# Reshaping a two-helix minibinder against a Benincaseae CCHC-type zinc finger protein

The target is the zinc finger, CCHC-type, from Benincaseae; the sequence used may be only one domain of it.

Target sequence: MTTAKEVWDTLQKKYDTEEARLKKYAISQYLRYQMTDDKFVEAQSHEIQKIAHEIISEGMPLDDQFQVAVIIDKLPPLWKDFKNTLRHKTKEFLLESLITRLMIEEEVRKQDKKEEVNAIPKKKPTVVLKSDLKPKGNKMK

Starting binder: DDDDDDDEEKKIFRAFFMPALQEYAEQLKKEIKANDDDDEDEIAFKKYLIKLAEKQIEKLAKMSS

A model of the two together, with the target as the first chain:
């Protein structure tokens, strides 16, 4: 059994370290956030905005244009072609208008996904192997 | 004096955020240089994002008053 003072000092040290760790974590989450195709972009965009709000609430200014560009940069791999469309207009978006545009695009993709689910699965022949296991990697991201 | 703790918290947060922004900008620069990508719009976007990140770094550096 340790003394009450030793327990109290350990808690004080842990609490201070915990606050610093939480701040580092928020910054890392924001800049390293990577949207994935297996979650809705609406939800992931809200998560990025929530982290940005935490950073701003700590007194760190974040330009709206930077926040817009970060969200566009973090769009998931299946959104690559749509992301290219947004890149032409990045400076024209406000955060709210970008989020609205993403929600509209995601609704379109939900309708397309319903049609894909209704498609009849086909059995692939196994006699001839396709040699597209390693596509040319002209894009490194 | 009432804002002393708040100012120290901002200094700590800034100390973590500035190098993270620098690393983000450097990663984007590496992607432009190492990439044989012909997409001029993607390169222009990455350059714009680098400019925005460097502007954020300048703002954080000026908060030391």
């Amino acid at each position: 059994m340790t003394t009450a003072k030793e327990v109290w000092d350990t808690l004080q040290k842990k609490y201070d370290t915990e606050e610093a760790r939480l701040k580092k974590y928020a910054i890392s989450q924001y800049l390293r956030y990577q949207m994935t195709d297996d979650k809705f972009v609406e939800a992931q965009s809200h998560e990025i905005q929530k982290i940005a709000h935490e950073i701003i609430s700590e007194g760190m200014p974040l330009d709206d244009q930077f926040q817009v560009a970060v969200i566009i940069d973090k769009l998931p791999p299946l959104w690559k072609d749509f992301k290219n469309t947004l890149r032409h207009k990045t400076k024209e978006f406000l955060l709210e208008s970008l989020i609205t545009r993403l929600m509209i695009e995601e609704e379109v993709r939900k309708q397309d996904k319903k049609e894909e689910v209704n498609a009849i699965p086909k059995k692939k022949p196994t006699v001839v192997l396709k040699s597209d296991l390693k596509p040319k990697g002209n894009k490194m991201k | 004096d009432d804002d002393d703790d708040d100012d120290e918290e901002k200094k700590i947060f800034r100390a973590f955020f500035m190098p993270a922004l620098q690393e983000y900008a450097e990663q984007l620069k590496k992607e432009i240089k190492a990439n044989d990508d012909d997409d001029e719009d993607e390169i222009a976007f990455k350059k714009y994002l680098i400019k925005l990140a460097e502007k954020q770094i300048e703002k954080l550096a000026k908060m030391s008053s």

Every structure and binding effect described here was computed, not measured, and would need experiments to confirm it.

## Helix 1 beside the target's Lys23 and Lys24

The first round changed two neighbors on the binder's first helix, Ile12Tyr/Phe13Leu. Together they were predicted to strengthen binding, and both were carried into the template. Ile12 had made no steady contact with the target. Tyr12 touched the target's Trp8, Leu11, Gln12, Tyr15 and Lys24, and also hydrogen-bonded to Lys24. Leu13 kept the Phe's contacts with Lys23 and Met60 and gained Lys24, but gave up Ile27, Ile55 and Glu58. The new tyrosine contacts probably outweighed those losses, though the pair was never separated.

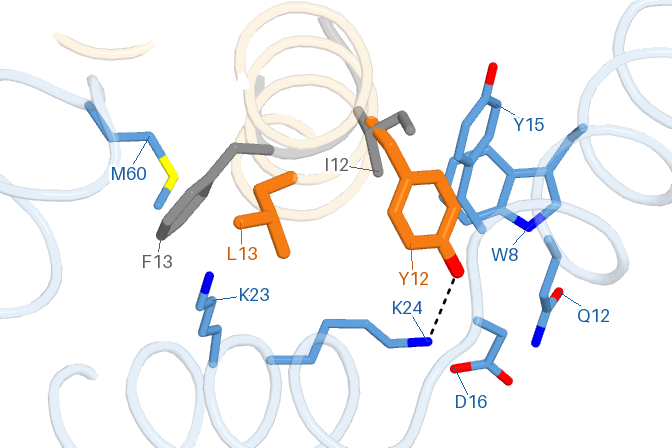
Ile12Tyr/Phe13Leu, with the old side chains in gray, the new ones in orange and target residues including Trp8, Tyr15, Lys23, Lys24 and Met60 in blue. Here and below, any dashes link polar atoms that lie close in one sampled model; the text follows the consensus of the predictions, so the two can differ.

## Helix 2 against the target's hydrophobic groove

Next came Ala53Trp, in the middle of the binder's second helix. Predicted affinity fell sharply, so the template stayed as it was. Ala53 had only grazed the target's Phe66, whereas Trp53 reached Leu31, Met60, Leu62 and Phe66. Those contacts came at a price on helix 1, where binder Glu8 lost Tyr15, Glu9 lost its salt bridge with Lys23, and Lys10 lost Glu58. The likely reason is bulk: a site that held alanine had little room for the largest side chain.

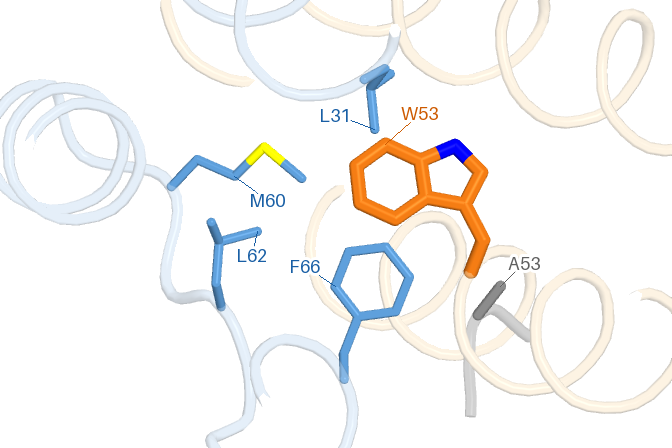
Ala53Trp, shown with target residues Leu31, Met60, Leu62 and Phe66.

The following round paired one mutation from each helix, Phe17Val/Phe45Arg. It came out behind in the prediction, and neither change was kept. Phe17 had rested against the target's Ile27, Leu31, Ile55, Met60 and Leu62; the smaller Val17 held only Ile27 and Met60. Phe45 had sat among Ala69, Ile72, Asp73, Arg87 and Thr90, all of which Arg45 left for Lys83, another positive charge. Lost hydrophobic contact and like-charge repulsion both fit the result, but the round can't say how much each mattered.

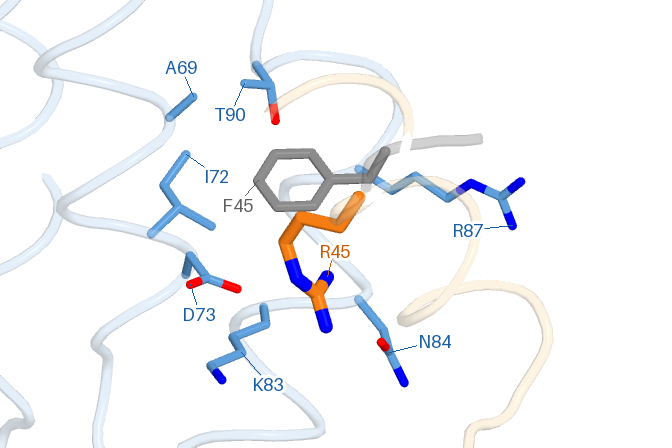
Phe45Arg, shown with target residues including Ala69, Ile72, Asp73, Lys83, Arg87 and Thr90.

Leu49Phe, also on helix 2, was tried alone. It was predicted to be harmless, with no real gain, and the template kept its leucine. Leu49 lay against the target's Phe66, Ala69 and Asp73; Phe49 held all three and added Val70. Elsewhere, binder Tyr24 lost its packing against Leu31 and Phe66, and Tyr12 lost Trp8. One new contact for a few lost ones may explain why the larger ring brought no benefit.

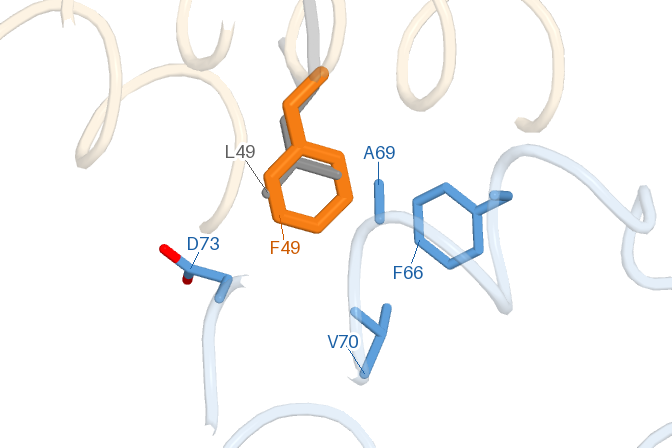
Leu49Phe, shown with target residues Phe66, Ala69, Val70 and Asp73.

## Charged and polar contacts along both helices

Leu13Thr/Glu42Gln altered one residue on each helix. Predicted affinity fell, and the template was unchanged. Leu13 had touched the target's Lys23, Lys24 and Met60, while Thr13 kept none of them and met only Glu58. On helix 2, Glu42 had formed a salt bridge with the target's Arg87; the uncharged Gln42 could not, and made only slight contact there. Losing hydrophobic surface and losing a charge pair are both plausible causes, and they can't be told apart here.

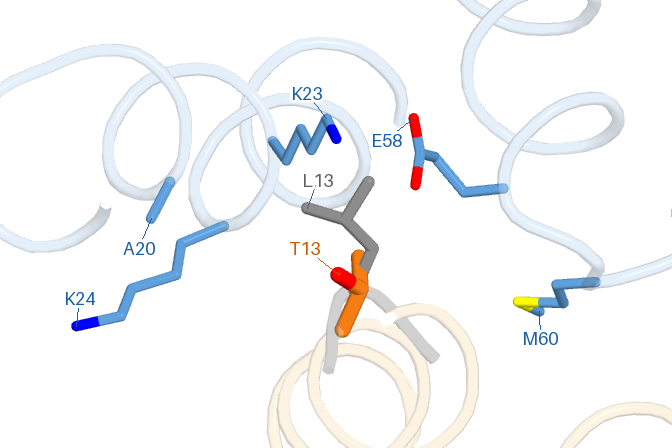
Leu13Thr, shown with target residues Ala20, Lys23, Lys24, Glu58 and Met60.

Tyr24Phe removed a single hydroxyl from helix 1. The prediction barely moved, and Tyr24 stayed in the template. The tyrosine had lain against the target's Leu31 and Phe66 and hydrogen-bonded to Asp73. Phe24 lost the hydrogen bond but kept both hydrophobic neighbors, which suggests that the aromatic ring did most of the work.

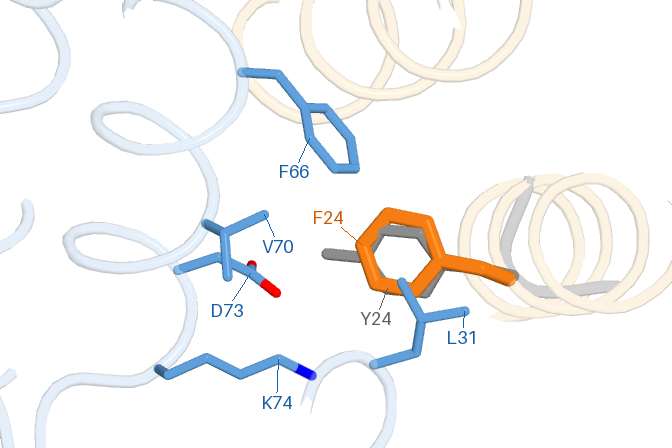
Tyr24Phe, shown with target residues Leu31, Phe66, Val70, Asp73 and Lys74.

Tyr12Val/Arg14Lys returned to the start of helix 1. The pair was predicted to be harmful and was dropped. Val12 lost every steady contact that Tyr12 had made, including the hydrogen bond to the target's Lys24. Lys14 did slightly better than Arg14, which had only brushed Gly59 and Met60, by settling against Met60. The loss of the tyrosine's ring and hydroxyl is the likelier cause, although the two changes were not tested apart.

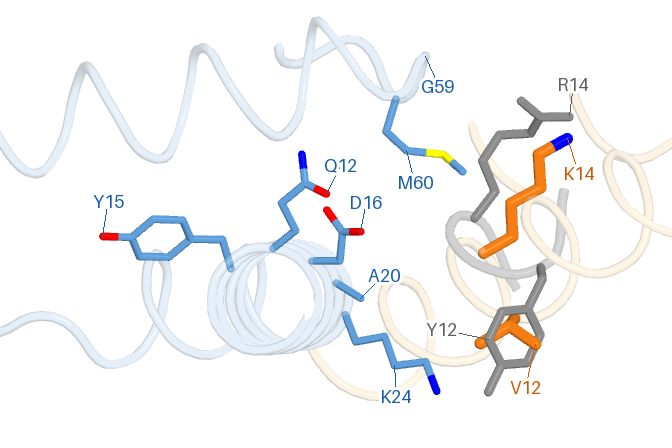
Tyr12Val/Arg14Lys, shown with target residues including Tyr15, Lys24, Gly59 and Met60.

Phe17Leu/Glu42Gln combined a milder change at position 17 with the glutamine already seen at 42. This pair, too, was predicted to weaken binding, and the template stood. Leu17 touched the target's Ile27 and Met60 but lost Leu31, Ile55 and Leu62. Gln42 gave up the salt bridge with Arg87 and only skimmed Lys80 and Asn84. A side chain smaller than phenylalanine probably filled the hydrophobic site less well, but the lost charge may have contributed.

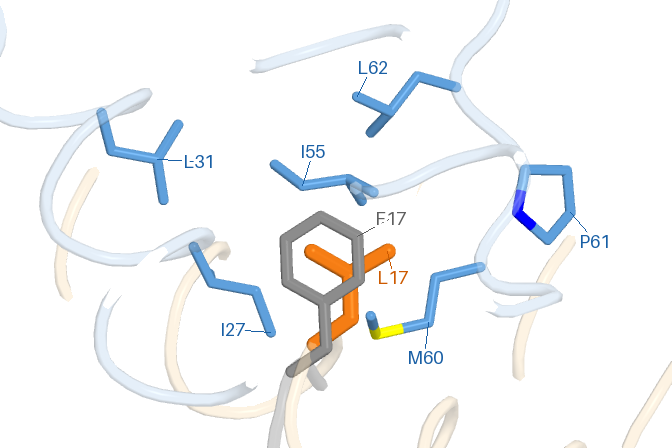
Phe17Leu, shown with target residues Ile27, Leu31, Ile55, Met60, Pro61 and Leu62.

Arg14Glu/Asp41Met changed a residue at the edge of helix 1 and another near the start of helix 2. It came out behind in the prediction and was not adopted. Asp41 had contacted the target's His88 and hydrogen-bonded to it; Met41 touched His88 and Arg87 but lost the hydrogen bond. Glu14 made no steady contact, and binder Glu9 lost its salt bridge with Lys23. Losing polar partners fits the drop, but the blame can't be divided.

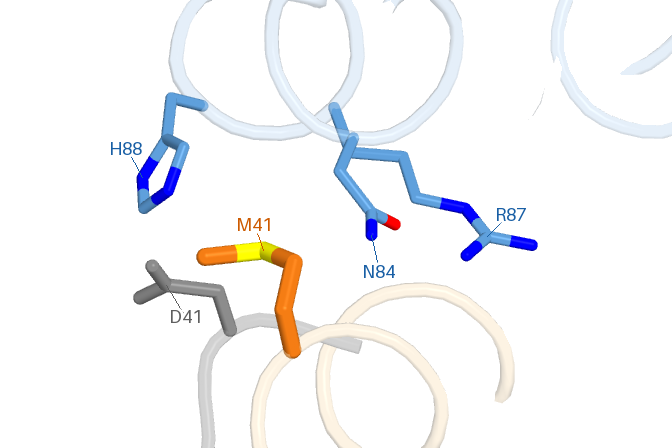
Asp41Met, shown with target residues Asn84, Arg87 and His88.

## The target's 59–63 loop and the hydrophobic residues beside it

Phe17Ile/Gln56Val touched both helices where they meet this loop. Predicted affinity dropped by a wide margin, and the template was kept. Ile17, like the other small replacements there, held only the target's Ile27 and Met60. Gln56 had used its side chain to hydrogen-bond to the backbone of Pro61 and Asp63, while also lying against Leu62, Asp63 and Phe66. Val56 cannot make such hydrogen bonds and had only faint contact with Met60 and Pro61. Both losses probably hurt, in unknown proportion.

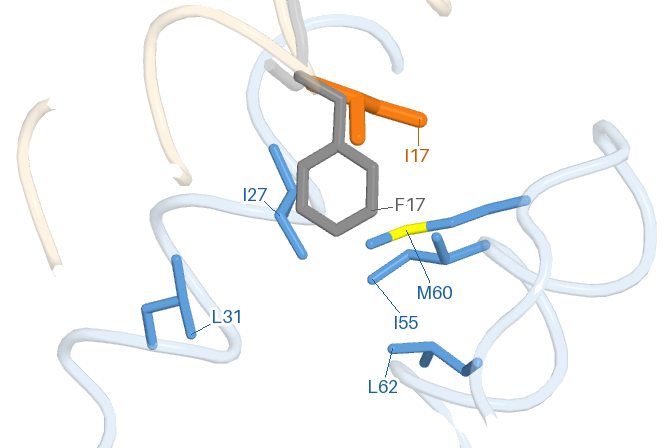
Phe17Ile, shown with target residues Ile27, Leu31, Ile55, Met60 and Leu62.

Glu9Lys/Leu52Phe was another pair split between the helices. It was predicted to be strongly harmful, and the template did not change. Phe52 touched the same target residues as Leu52 had, Gln65 and Phe66, so its contacts offer no explanation. At position 9, a salt bridge with the target's Lys23 disappeared and a second positive charge took its place. Charge repulsion is a reasonable suspect, but the larger ring at 52 can't be cleared.

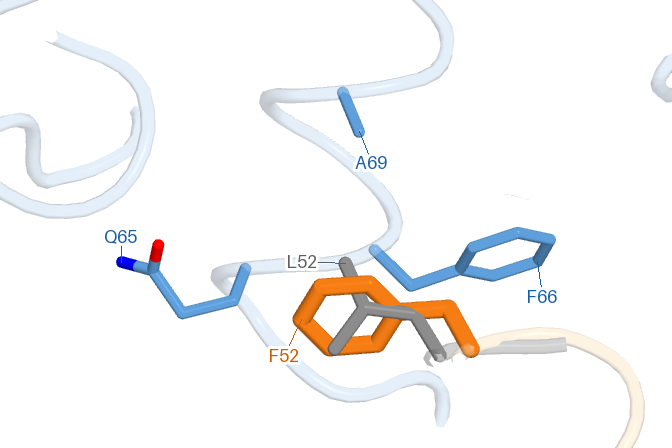
Leu52Phe, shown with target residues Gln65, Phe66 and Ala69.

## Helix 1 from the target's Tyr15 to Arg32

Glu23Leu was tested alone, farther along helix 1. Binding was predicted to weaken, and Glu23 remained. The glutamate had been only lightly in contact with the target's Arg32, and Leu23 made no steady contact at all. Taking a negative charge away from an arginine is the simplest explanation, though small losses elsewhere, such as binder Phe17 against Leu31, may also have counted.

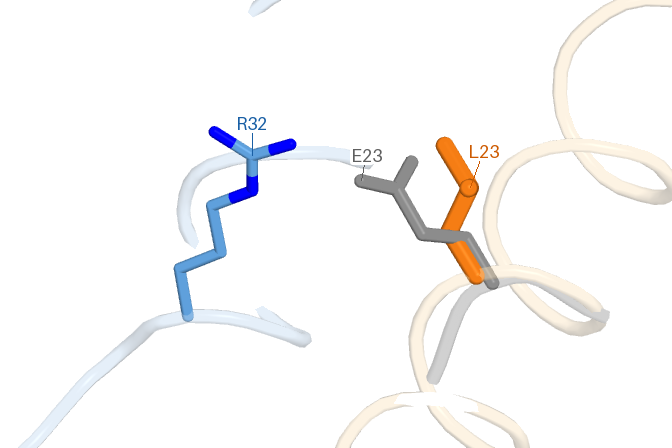
Glu23Leu, shown with target residue Arg32.

Glu9Tyr revisited position 9, this time by itself. It came out ahead in the prediction and joined Tyr12 and Leu13 in the template. The salt bridge between Glu9 and the target's Lys23 was lost, but Tyr9 lay against Tyr15 and Ala20. Nearby, binder Glu8 gained a hydrogen bond to Tyr15, and Leu13 regained contact with Glu58. An aromatic side chain seemingly suited this surface better than one charge pair did.

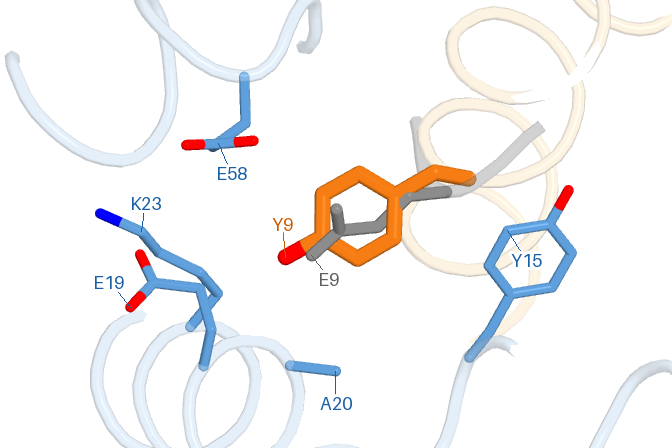
Glu9Tyr, shown with target residues Tyr15, Glu19, Ala20, Lys23 and Glu58.

Ala20Glu/Glu58Ala came next, with position 20 on helix 1 and position 58 on helix 2. The pair was predicted to be harmless, neither gaining nor losing, and was not carried forward. Ala20 had scarcely met the target, while Glu20 touched Ile27, hydrogen-bonded to Ser28 and formed a salt bridge with Arg32. The binder's residue 58 made no steady contact before or after. The contacts don't explain why Glu20's new partners brought no predicted gain.

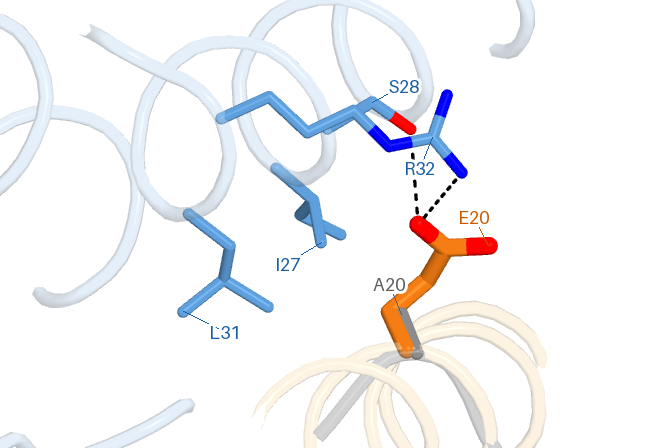
Ala20Glu, shown with target residues Ile27, Ser28, Leu31 and Arg32.

Asp5Glu lengthened an acidic side chain at the beginning of helix 1. Predicted affinity held steady, and the aspartate was retained. Both residues formed a salt bridge with the target's Lys14, but the hydrogen bond from the binder's backbone at position 5 to Tyr15 was lost. Keeping the negative charge probably preserved most of what mattered.

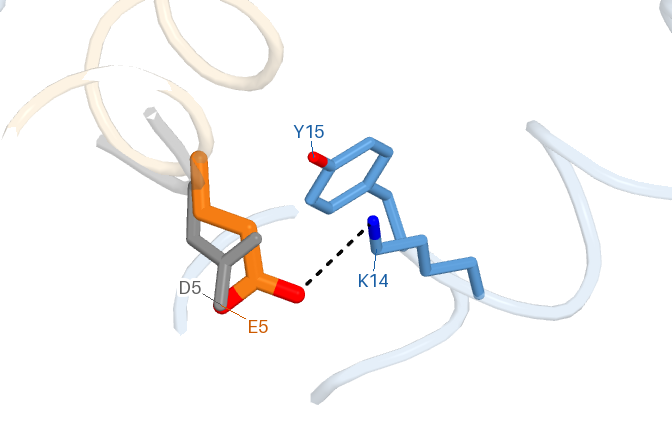
Asp5Glu, shown with target residues Lys14 and Tyr15.

## Familiar positions around the target's Phe66

Leu49Phe was repeated now that the template carried Tyr9. Once more it made almost no difference to predicted binding, and Leu49 stayed. Phe49 again added the target's Val70 to Phe66, Ala69 and Asp73, while binder Leu21 lost Leu31 and Tyr24 lost both Leu31 and Phe66. The extra contact was probably offset by those losses.

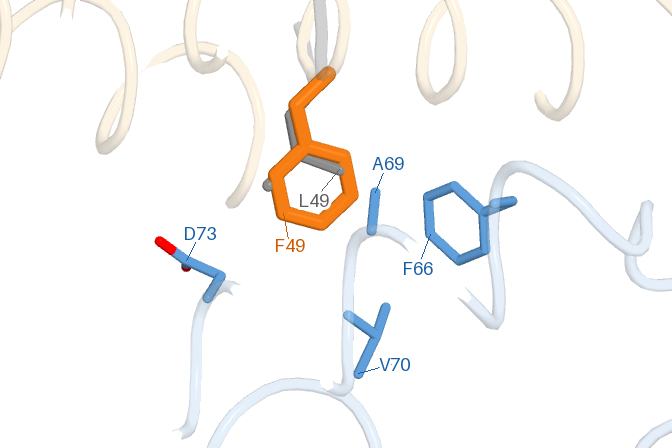
Leu49Phe in the updated template, shown with target residues Phe66, Ala69, Val70 and Asp73.

Tyr24Phe was also repeated. The prediction called it harmless, as before, and the template kept its tyrosine. Phe24 gave up the hydrogen bond to the target's Asp73 and contact with Lys74, yet still lay against Leu31 and Phe66. That again points to the ring as the more important feature.

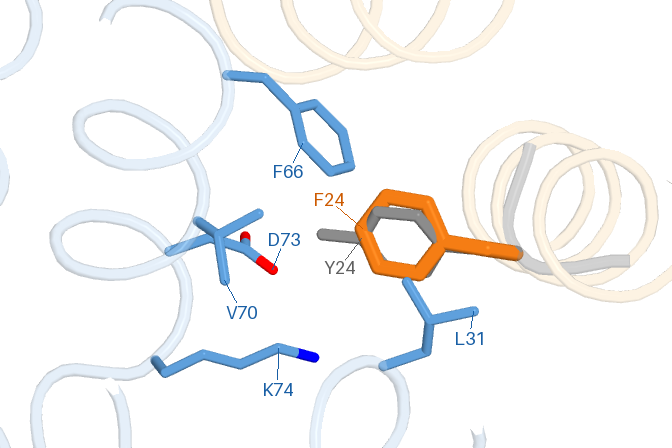
Tyr24Phe in the updated template, shown with target residues Leu31, Phe66, Val70, Asp73 and Lys74.

Asp2Asn changed the loop ahead of helix 1. Predicted affinity was essentially unaltered, and the template was left alone. Neither side chain had a steady contact with the target, so removing this charge probably had little to act on.

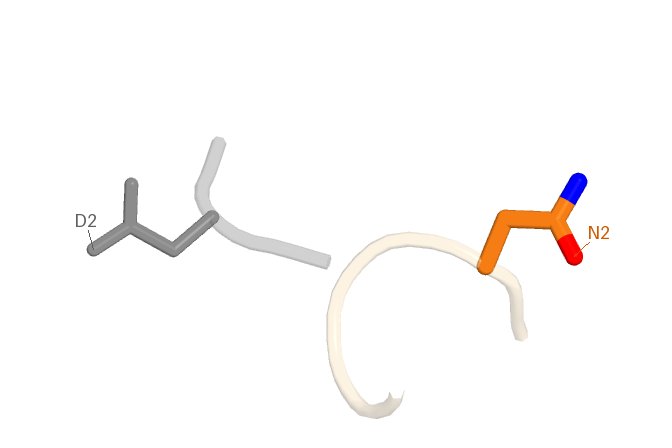
Asp2Asn, with the old binder laid onto the new pose and no target residue close enough to be drawn.

Leu21Met exchanged one hydrophobic residue for another on helix 1. It was predicted to weaken binding, and Leu21 was kept. Met21 still touched the target's Leu31 and Phe66 and added Met60. However, binder Leu13 lost Met60, Phe16 lost Ile27 and Phe17 lost Leu31. The longer side chain may have disturbed its neighbors more than its own new contact repaid.

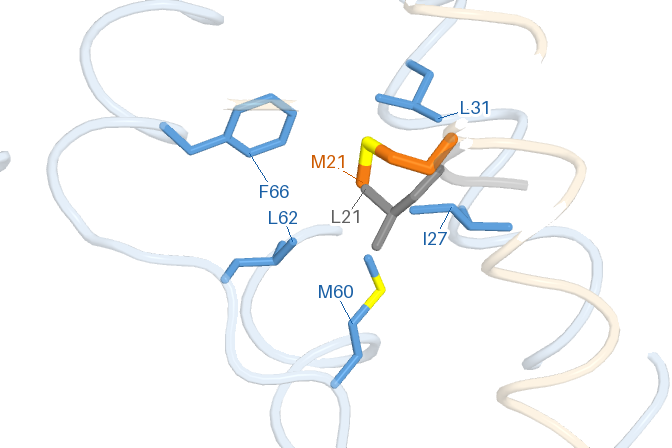
Leu21Met, shown with target residues Ile27, Leu31, Met60, Leu62 and Phe66.

The best design was therefore the starting binder with Glu9Tyr, Ile12Tyr and Phe13Leu. It was predicted to bind far better than the start, with a confidently modelled interface.

Final binder: DDDDDDDEYKKYLRAFFMPALQEYAEQLKKEIKANDDDDEDEIAFKKYLIKLAEKQIEKLAKMSS

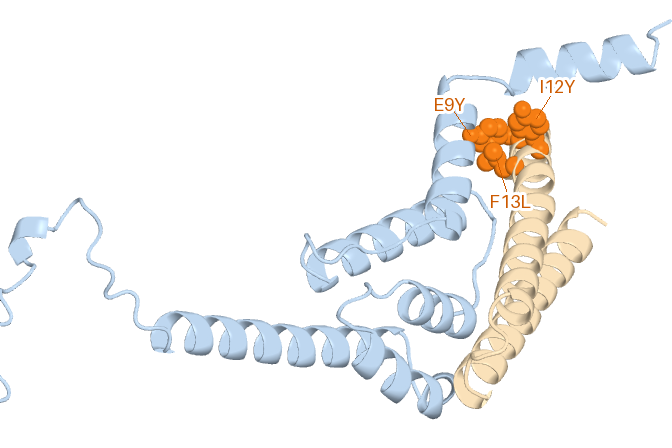
The whole final complex, with the target in pale blue, the binder in pale orange and the side chains that differ from the start as orange spheres.

## What this target wants from a binder

The predictions favor aromatic side chains at the start of helix 1. Tyr9 beat glutamate on its own, against the target's Tyr15 and Ala20. Tyr12, beside Tyr15 and Lys24, arrived with Leu13, and the pair containing Val12 did worse.

In the hydrophobic center, they favor Phe17 and Leu21. Every smaller residue at 17 lost contacts and ranked lower, though always alongside a second mutation; methionine at 21 fell behind by itself. Position 24 seems to need an aromatic ring more than a hydroxyl, and position 49 accepts leucine or phenylalanine. Ala53 should stay small, since tryptophan there was strongly disfavored.

Around the edge, acids suit the target's basic residues: Asp5 or Glu5 near Lys14, Glu23 near Arg32, and probably Glu42 near Arg87. Phe45, Asp41 and Gln56 also look worth keeping, but they were changed only in pairs. The predictions advise against adding positive charge near Lys23 or Lys83, again with the doubt that paired mutations leave. Position 2 appears free to vary.